Changing an antibody Fv against a bacterial phosphohydrolase

Target phosphohydrolase, possibly a single domain: MKTEIGKTYLVKKDILGLTKDELWTLVDKGYQAYFGEHNFVFVNDDKVKVFAVLKDGSEEDMQIYHHLDDYFEEVNRENF

Starting Fv: VH: QVQLQESGPGLVKPSQTLSLTCSFSGFSISTDKASYGWIRQPSGKGLEWLAYINHKDNKYYNPSLKSRLTISKDTSKNQVSLKITSVTAADTAVYFCARAHSQDKEYWGQGTLVTVSS VL: DIQMTQSTSSLSASVGDRVTITCRASQRIGIFFAWYQQKPGKAVKLLIYYASRLQSGVPSRFSGSGSGTDYTLTISSLQQEDFATYFCQQTLTDHLTFGQGTKLEIK

The predicted pose of the binder on its target:
């Protein structure tokens, strides 16, 4: 699964400070090679912002990063 | 406490190779999940990023200087080095090393002055 | 290549002032942006990473904002120790480009 900026996701199980069954819109993402971090910025409908980080030096984080479809399901409300 | 110390020649003649070393204390670079980088600043001027090497040994260079730069790690000495070939007066600067890590983010050394002069 | 422009090379302020320093990227860089502080004869310090996150040990009077091309560093109540040169940096690409700096001086 490859996440896209502007898409809204249903959280399938608790992850990265996000709670199962919540809807979050990805507003920014990227890999910062200098820190070795995959970054995600999510915003909900209440304009709460969550910064989520998966470290490329962590085996556990890289298992999550390569299996994001276990945690997120894209919803189609932003496809307009 | 993580500490970084730059070491360099002080004075280098034009056309020679400038060699810089960053020594680390408080941790081992062989097990560290960090990047190590080099930045320079000519007197009274801005900061110019030069290179970094990450924990996977991927090397990243300033594109305008890439043909002249070599970054390397020596884990047995706990050091990171930068070489700059064919130096000119434009390479006169204070040279900083830095460590970047996901946990404590980024810290720089105090810098070392290198003067390129005939 | 991404150019980082700090349009003000120096500004003067007094202790207690609210100070804003700006930086513009030549293209959209999102959160991949940082602020650094440099005092003469001292190591350069990271202040703000990912546009708005404070480095450990940085006082809460410092804040950063921006998520597109226009970024600000704000010091809510200037202290004597805050007189320094401030550099912005893009961290989106592998070429970590700095702005030219803004010197904050005593009025």
């Amino acid at each position: 699964m490859k996440t896209e900026i502007g898409k809204t996701y249903l959280v399938k199980k608790d992850i990265l400070g996000l709670t199962k069954d919540e809807l979050w819109t990805l507003v920014d993402k990227g890999y910062q090679a200098y820190f070795g971090e995959h970054n995600f910025v999510f915003v909900n409908d209440d304009k709460v912002k969550v910064f989520a980080v998966l470290k490329d030096g962590s085996e556990e984080d890289m298992q999550i990063y390569h299996h994001l479809d276990d945690y997120f399901e894209e919803v189609n409300r932003e496809n307009f | 406490q993580v500490q970084l110390q730059e070491s360099g020649p002080g004075l280098v003649k034009p056309s020679q190779t400038l060699s810089l070393t960053c020594s680390f204390s408080g941790f081992s670079i062989s097990t560290d999940k960090a990047s190590y980088g080099w930045i320079r600043q000519p007197s009274g001027k801005g900061l110019e990023w030069l290179a970094y090497i990450n924990h996977k040994d991927n090397k990243y260079y300033n594109p305008s200087l890439k043909s002249r730069l070599t970054i390397s790690k020596d884990t047995s000495k706990n050091q990171v080095s930068l070489k700059i070939t064919s130096v000119t007066a434009a390479d006169t600067a204070v040279y900083f090393c830095a460590r970047a890590h996901s946990q404590d983010k980024e810290y720089w050394g105090q810098g070392t002055l290198v003067t390129v002069s005939s | 290549d991404i150019q980082m422009t700090q349009s003000t090379s120096s500004l003067s302020a007094s202790v207690g002032d609210r100070v804003t320093i700006t930086c513009r990227a030549s293209q959209r860089i999102g959160i991949f942006f940082a602020w650094y502080q440099q005092k003469p004869g001292k190591a350069v310090k990271l202040l703000i990473y990912y546009a708005s996150r404070l480095q450990s040990g940085v006082p809460s009077r410092f804040s950063g904002s921006g998520s597109g091309t226009d970024y600000t560093l704000t010091i809510s109540s200037l202290q004597q120790e805050d007189f320094a040169t401030y550099f912005c940096q893009q961290t989106l690409t592998d070429h970590l480009t700095f702005g030219q700096g803004t010197k904050l001086e005593i009025k």

The site comprised a helical turn, Ala33 to Phe35, with neighbouring strands and the Asp56 loop. The heavy chain (HC) surrounded target Tyr34, while the light chain (LC) lay across the strands around target Gln32 and Asn39. Antibody residues carry HC or LC and are numbered sequentially along each chain; unprefixed residues are the target's. All structures and binding effects here were computed, and would need confirming by experiment.

1. Predicted affinity after HC Tyr52Thr/LC Tyr50Thr stood about level with that of the starting design, which remained the current lead. HC Thr52 still rested on Tyr34 but left Ala33, and LC Thr50 gave up hydrogen bonds to Glu37 and Asn39. New hydrogen bonds from HC Ser102 and LC Thr91 may have compensated.

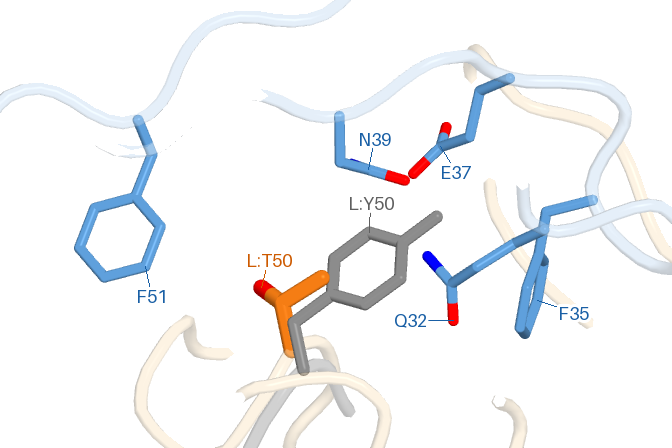
LC Tyr50Thr near Gln32, Glu37 and Asn39, with the old side chain gray, the new one orange and target residues blue. The close-ups each come from a single predicted structure, whose polar contacts are dashed; the text follows the consensus of the predictions, so the two can differ.

2. HC Ser35Ile/HC Lys105Leu was expected to weaken the complex greatly. HC Ser35 had hydrogen-bonded to the backbone of Ala33 and Tyr34, and HC Lys105 had formed a salt bridge with Glu37. Aliphatic side chains can do neither, but this mutant could not be placed reliably, so its contacts were unknown.

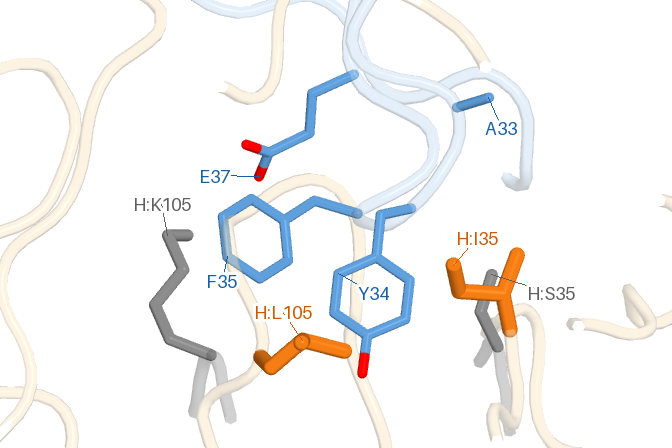
HC Ser35Ile/HC Lys105Leu laid onto the earlier pose, with Ala33, Tyr34, Phe35 and Glu37.

3. As far as predicted binding went, HC Asn54Thr/HC Gln103Arg was beneficial, and the mutant became the current lead. The branched HC Thr54 settled against the Ala33 methyl, which asparagine had only grazed, and HC Lys56 gained packing against Asp56. HC position 103 made no lasting contact before or after, though either change could have contributed.

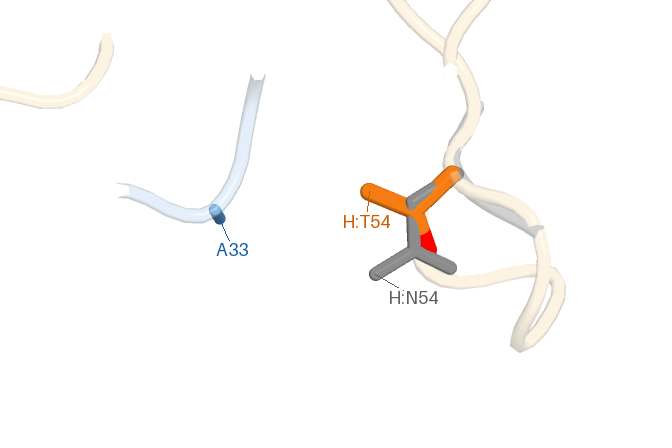
HC Asn54Thr beside Ala33.

4. For HC Lys33His/HC His55Lys, the calculation gave impaired binding relative to the current lead. HC His33 came to rest on Asp56, but HC Lys55 lost the histidine's hydrogen bond and packing there, and HC Lys56 lost its packing too. A positive charge alone apparently did not secure this aspartate.

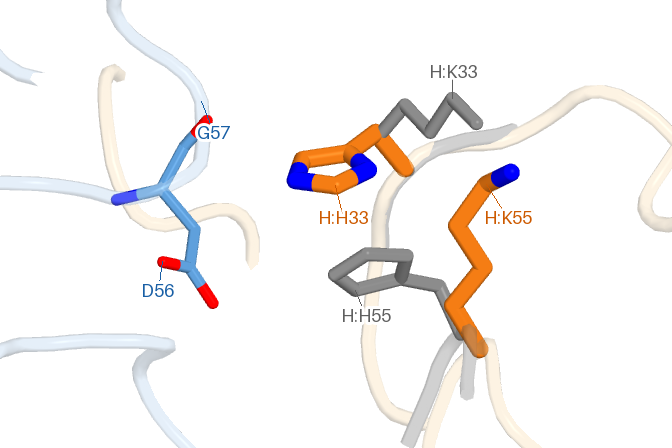
HC Lys33His/HC His55Lys near Asp56 and Gly57, with the old binder laid onto the new pose.

5. With HC Ala98Ile/HC Ala100Val, the predicted call was reduced binding. HC Ile98 stayed marginal to Tyr34, and HC Val100 met Tyr34 and Phe35 as alanine had. The surrounding loop, however, traded contacts: HC His101 and HC Arg103 engaged, while HC Ser102 lost its packing and HC Lys105 its salt bridge. The added bulk may have fitted poorly against the target's rings.

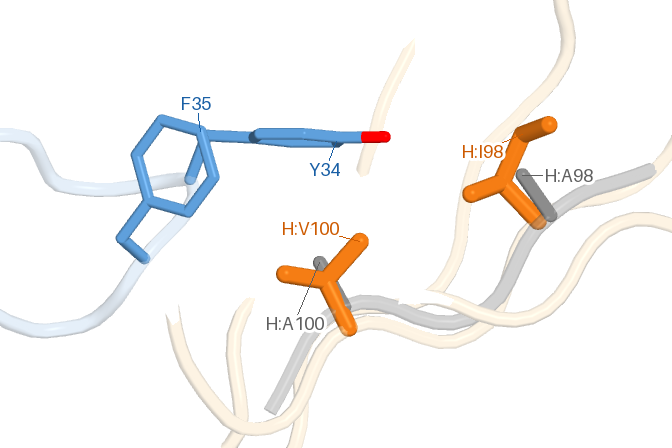
HC Ala98Ile/HC Ala100Val with Tyr34 and Phe35.

6. The computed outcome for HC His101Gln/LC Leu96Pro, against the current lead, was a gain, and both changes were kept. HC Gln101 made a backbone hydrogen bond to Lys55, where histidine had merely brushed Phe35, and LC Pro96 relinquished the leucine's contact with Tyr34. The backbones of HC Arg99 and HC Arg103 bonded to Tyr34 and Glu37 respectively, and HC Arg103 lay against Phe35. HC Ser102 and HC Lys105 lost the same contacts as in mutant 5, so the shared rearrangement alone did not explain the gain.

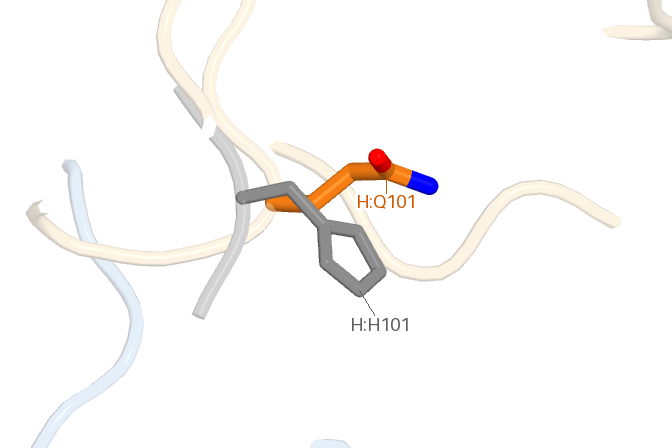
HC His101Gln, with no target residue close enough to draw.

7. Predicted affinity after LC Arg53Ile/LC Leu92Gln stood above that of the current lead, and this mutant took its place. LC Ile53 leaned on Phe51 as arginine had, and LC Gln92 remained at the fringe of Tyr31. A hydrocarbon side chain plausibly suited the phenyl ring better, but the unchanged contacts left the cause open.

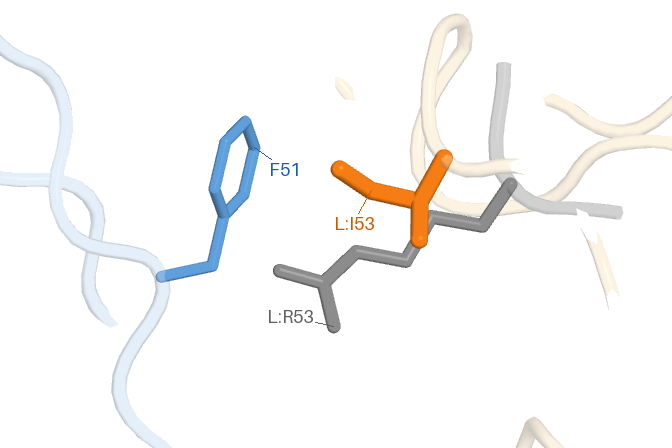
LC Arg53Ile beside Phe51.

8. HC Lys33Pro/HC Arg103Glu was expected to weaken the complex. HC Pro33 lost only a glancing contact with Gly57. HC Glu103 found a salt bridge with Lys55, but abandoned Phe35 and the backbone bond to Glu37, and the bond from HC Arg99 to Tyr34 also went. The new ion pair seemed insufficient compensation.

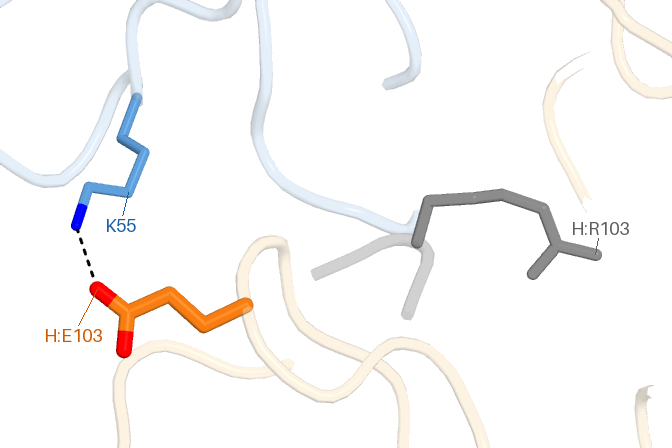
HC Arg103Glu near Lys55, with the old binder laid onto the new pose.

9. For modelled binding, HC Ser102Lys/LC Phe32Tyr was detrimental. LC Phe32 had covered Lys29, Gly30, Gln32 and Asn39. Tyrosine exchanged the packing on Lys29 and Gly30 for hydrogen bonds to their backbone, and LC Ile31 lost its packing against Asp28. Meanwhile HC Lys102 lay against Lys55, which serine had only skimmed, a possibly unfavorable meeting of like charges.

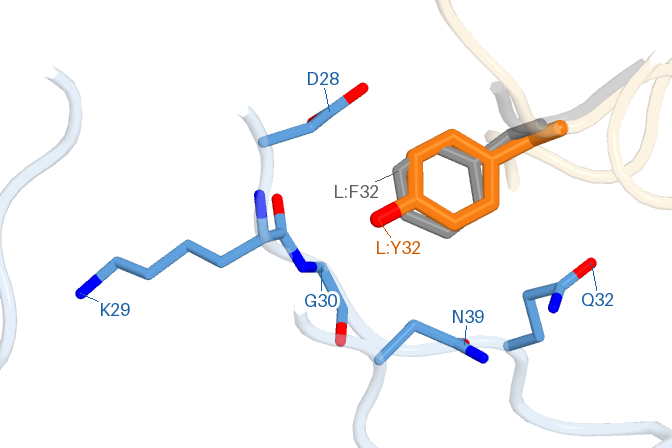
LC Phe32Tyr with Asp28, Lys29, Gly30, Gln32 and Asn39.

10. For HC Arg99Gly/LC Tyr50His, the calculation gave essentially unaltered binding, and the current lead stayed. HC Gly99 preserved the bond to Tyr34, which needed only backbone. LC His50 still met Phe51 and hydrogen-bonded to Gln32 instead of Glu37 and Asn39. Together with mutant 1, this suggested a tolerant LC position 50.

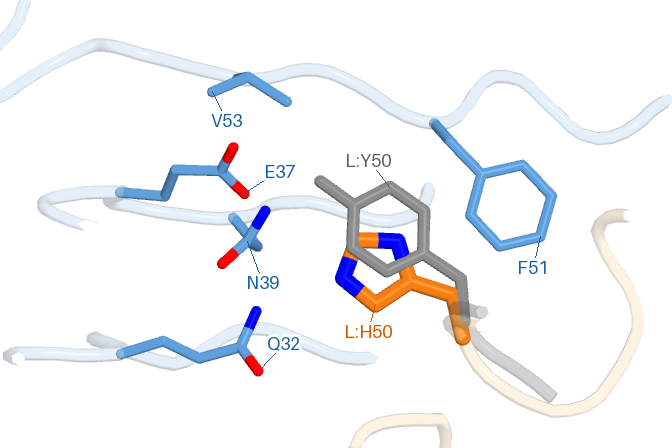
LC Tyr50His among Gln32, Glu37, Asn39 and Phe51.

11. With HC Thr54Asn/LC Phe32Met, the prediction was reduced binding. Restoring HC Asn54 removed what was by then a faint contact with Ala33. LC Met32 no longer reached Lys29, and LC Ile31 again lost its packing against Asp28. A flexible chain probably covered this strand less well than a flat ring, although the reversion may also have mattered.

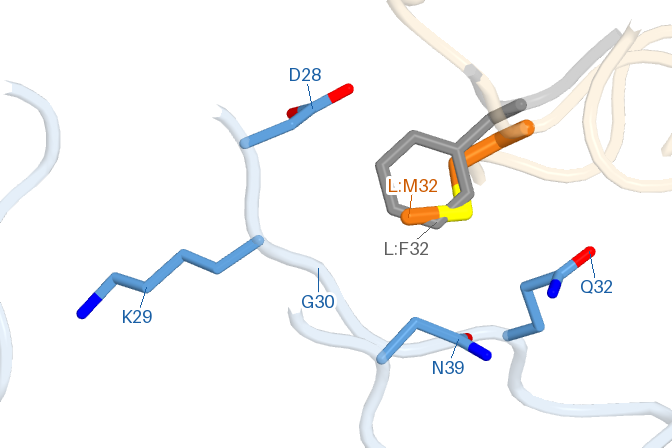
LC Phe32Met with Asp28, Lys29, Gly30, Gln32 and Asn39.

12. The computed outcome for HC Tyr36Phe/HC Arg103Gly, compared with the current lead, was a loss. HC position 36 remained peripheral to Tyr34. HC Gly103 kept the backbone bond to Glu37 but had no side chain to lay on Phe35. Although HC Ser102 regained contacts, HC Arg99 and HC Gln101 lost their backbone bonds, perhaps because glycine loosened the loop.

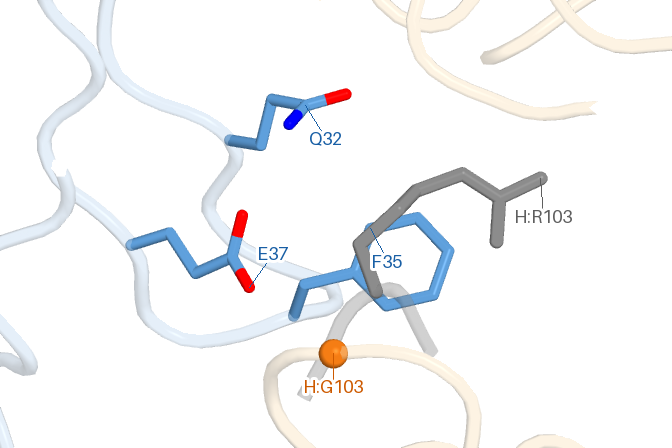
HC Arg103Gly with Gln32, Phe35 and Glu37.

13. Predicted affinity after HC Tyr36Phe/LC Phe32Pro stood below that of the current lead. HC Phe36 again hardly reached Tyr34, while LC Pro32 retained only Gln32 from the patch the ring had covered. Hydrogen bonds from HC His55 to Asp56 and HC Gln101 to Lys55 also disappeared, losses that a restored salt bridge from HC Lys56 to Asp56 apparently did not offset.

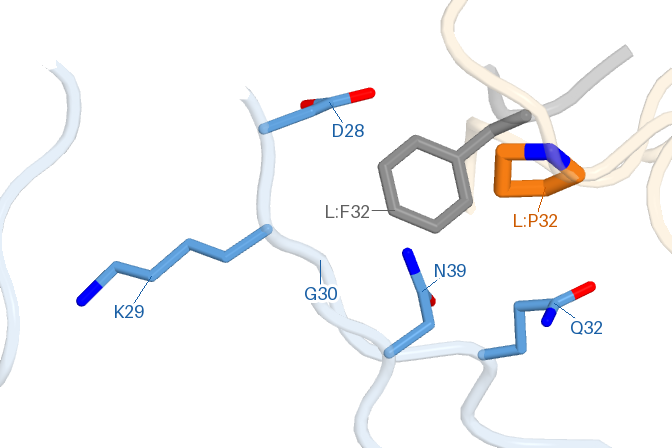
LC Phe32Pro with Asp28, Lys29, Gly30, Gln32 and Asn39.

14. HC Ala100Ser/LC Thr91Asp was expected to weaken the complex severely. HC Ser100 still sat against Tyr34 and Phe35. LC Asp91 left Phe35 and now bonded to Gln32 through its backbone, while LC Ile53 came off Phe51. Placing a hydroxyl and a carboxylate near aromatic rings probably carried a desolvation cost, though their shares could not be separated.

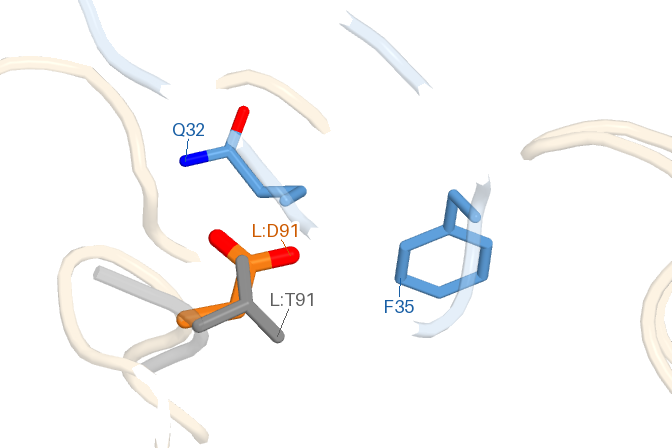
LC Thr91Asp with Gln32 and Phe35.

15. As far as predicted binding went, HC Thr54Gly/HC Arg103Glu was strongly detrimental. HC Gly54 lost its light touch on Ala33, and HC Glu103 again traded Phe35 and Glu37 for a salt bridge with Lys55. The drop exceeded that of mutant 8, hinting that HC Thr54 mattered more than its slight contact implied, perhaps by shaping its loop.

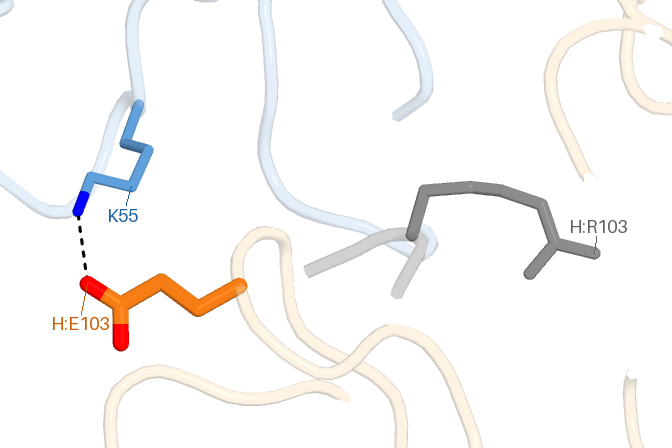
HC Arg103Glu beside Lys55, with the old binder laid onto the new pose.

The best design was mutant 7, predicted to bind far better than the start. It carried HC Asn54Thr/His101Gln/Gln103Arg and LC Arg53Ile/Leu92Gln/Leu96Pro.

Final Fv: VH: QVQLQESGPGLVKPSQTLSLTCSFSGFSISTDKASYGWIRQPSGKGLEWLAYITHKDNKYYNPSLKSRLTISKDTSKNQVSLKITSVTAADTAVYFCARAQSRDKEYWGQGTLVTVSS VL: DIQMTQSTSSLSASVGDRVTITCRASQRIGIFFAWYQQKPGKAVKLLIYYASILQSGVPSRFSGSGSGTDYTLTISSLQQEDFATYFCQQTQTDHPTFGQGTKLEIK

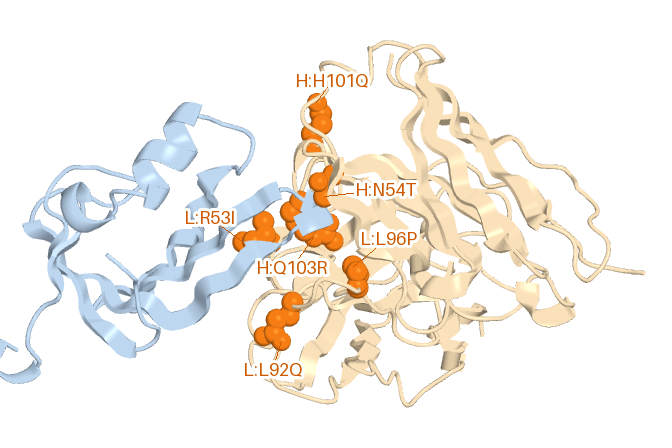
The final complex, with the target pale blue, the binder pale orange and side chains that differ from the start as orange spheres.

Because changes came in pairs, preferences at single positions remained inferences. The predictions favored enclosing Tyr34 and Phe35 with a small hydrogen-bonding serine at HC 35, a small nonpolar alanine at HC 100 and an uncharged threonine at LC 91. They also favored backbone bonds from the third HC loop to Tyr34, Glu37 and Lys55, with the long HC Arg103 side chain against Phe35. Around this core, they preferred phenylalanine at LC 32 over the strand, histidine at HC 55 for Asp56, threonine at HC 54 and possibly isoleucine at LC 53 on Phe51, while LC 50 could vary. They argued against extra bulk or polarity in the core, against replacing LC Phe32, and against glutamate or glycine at HC 103, even when a new salt bridge resulted.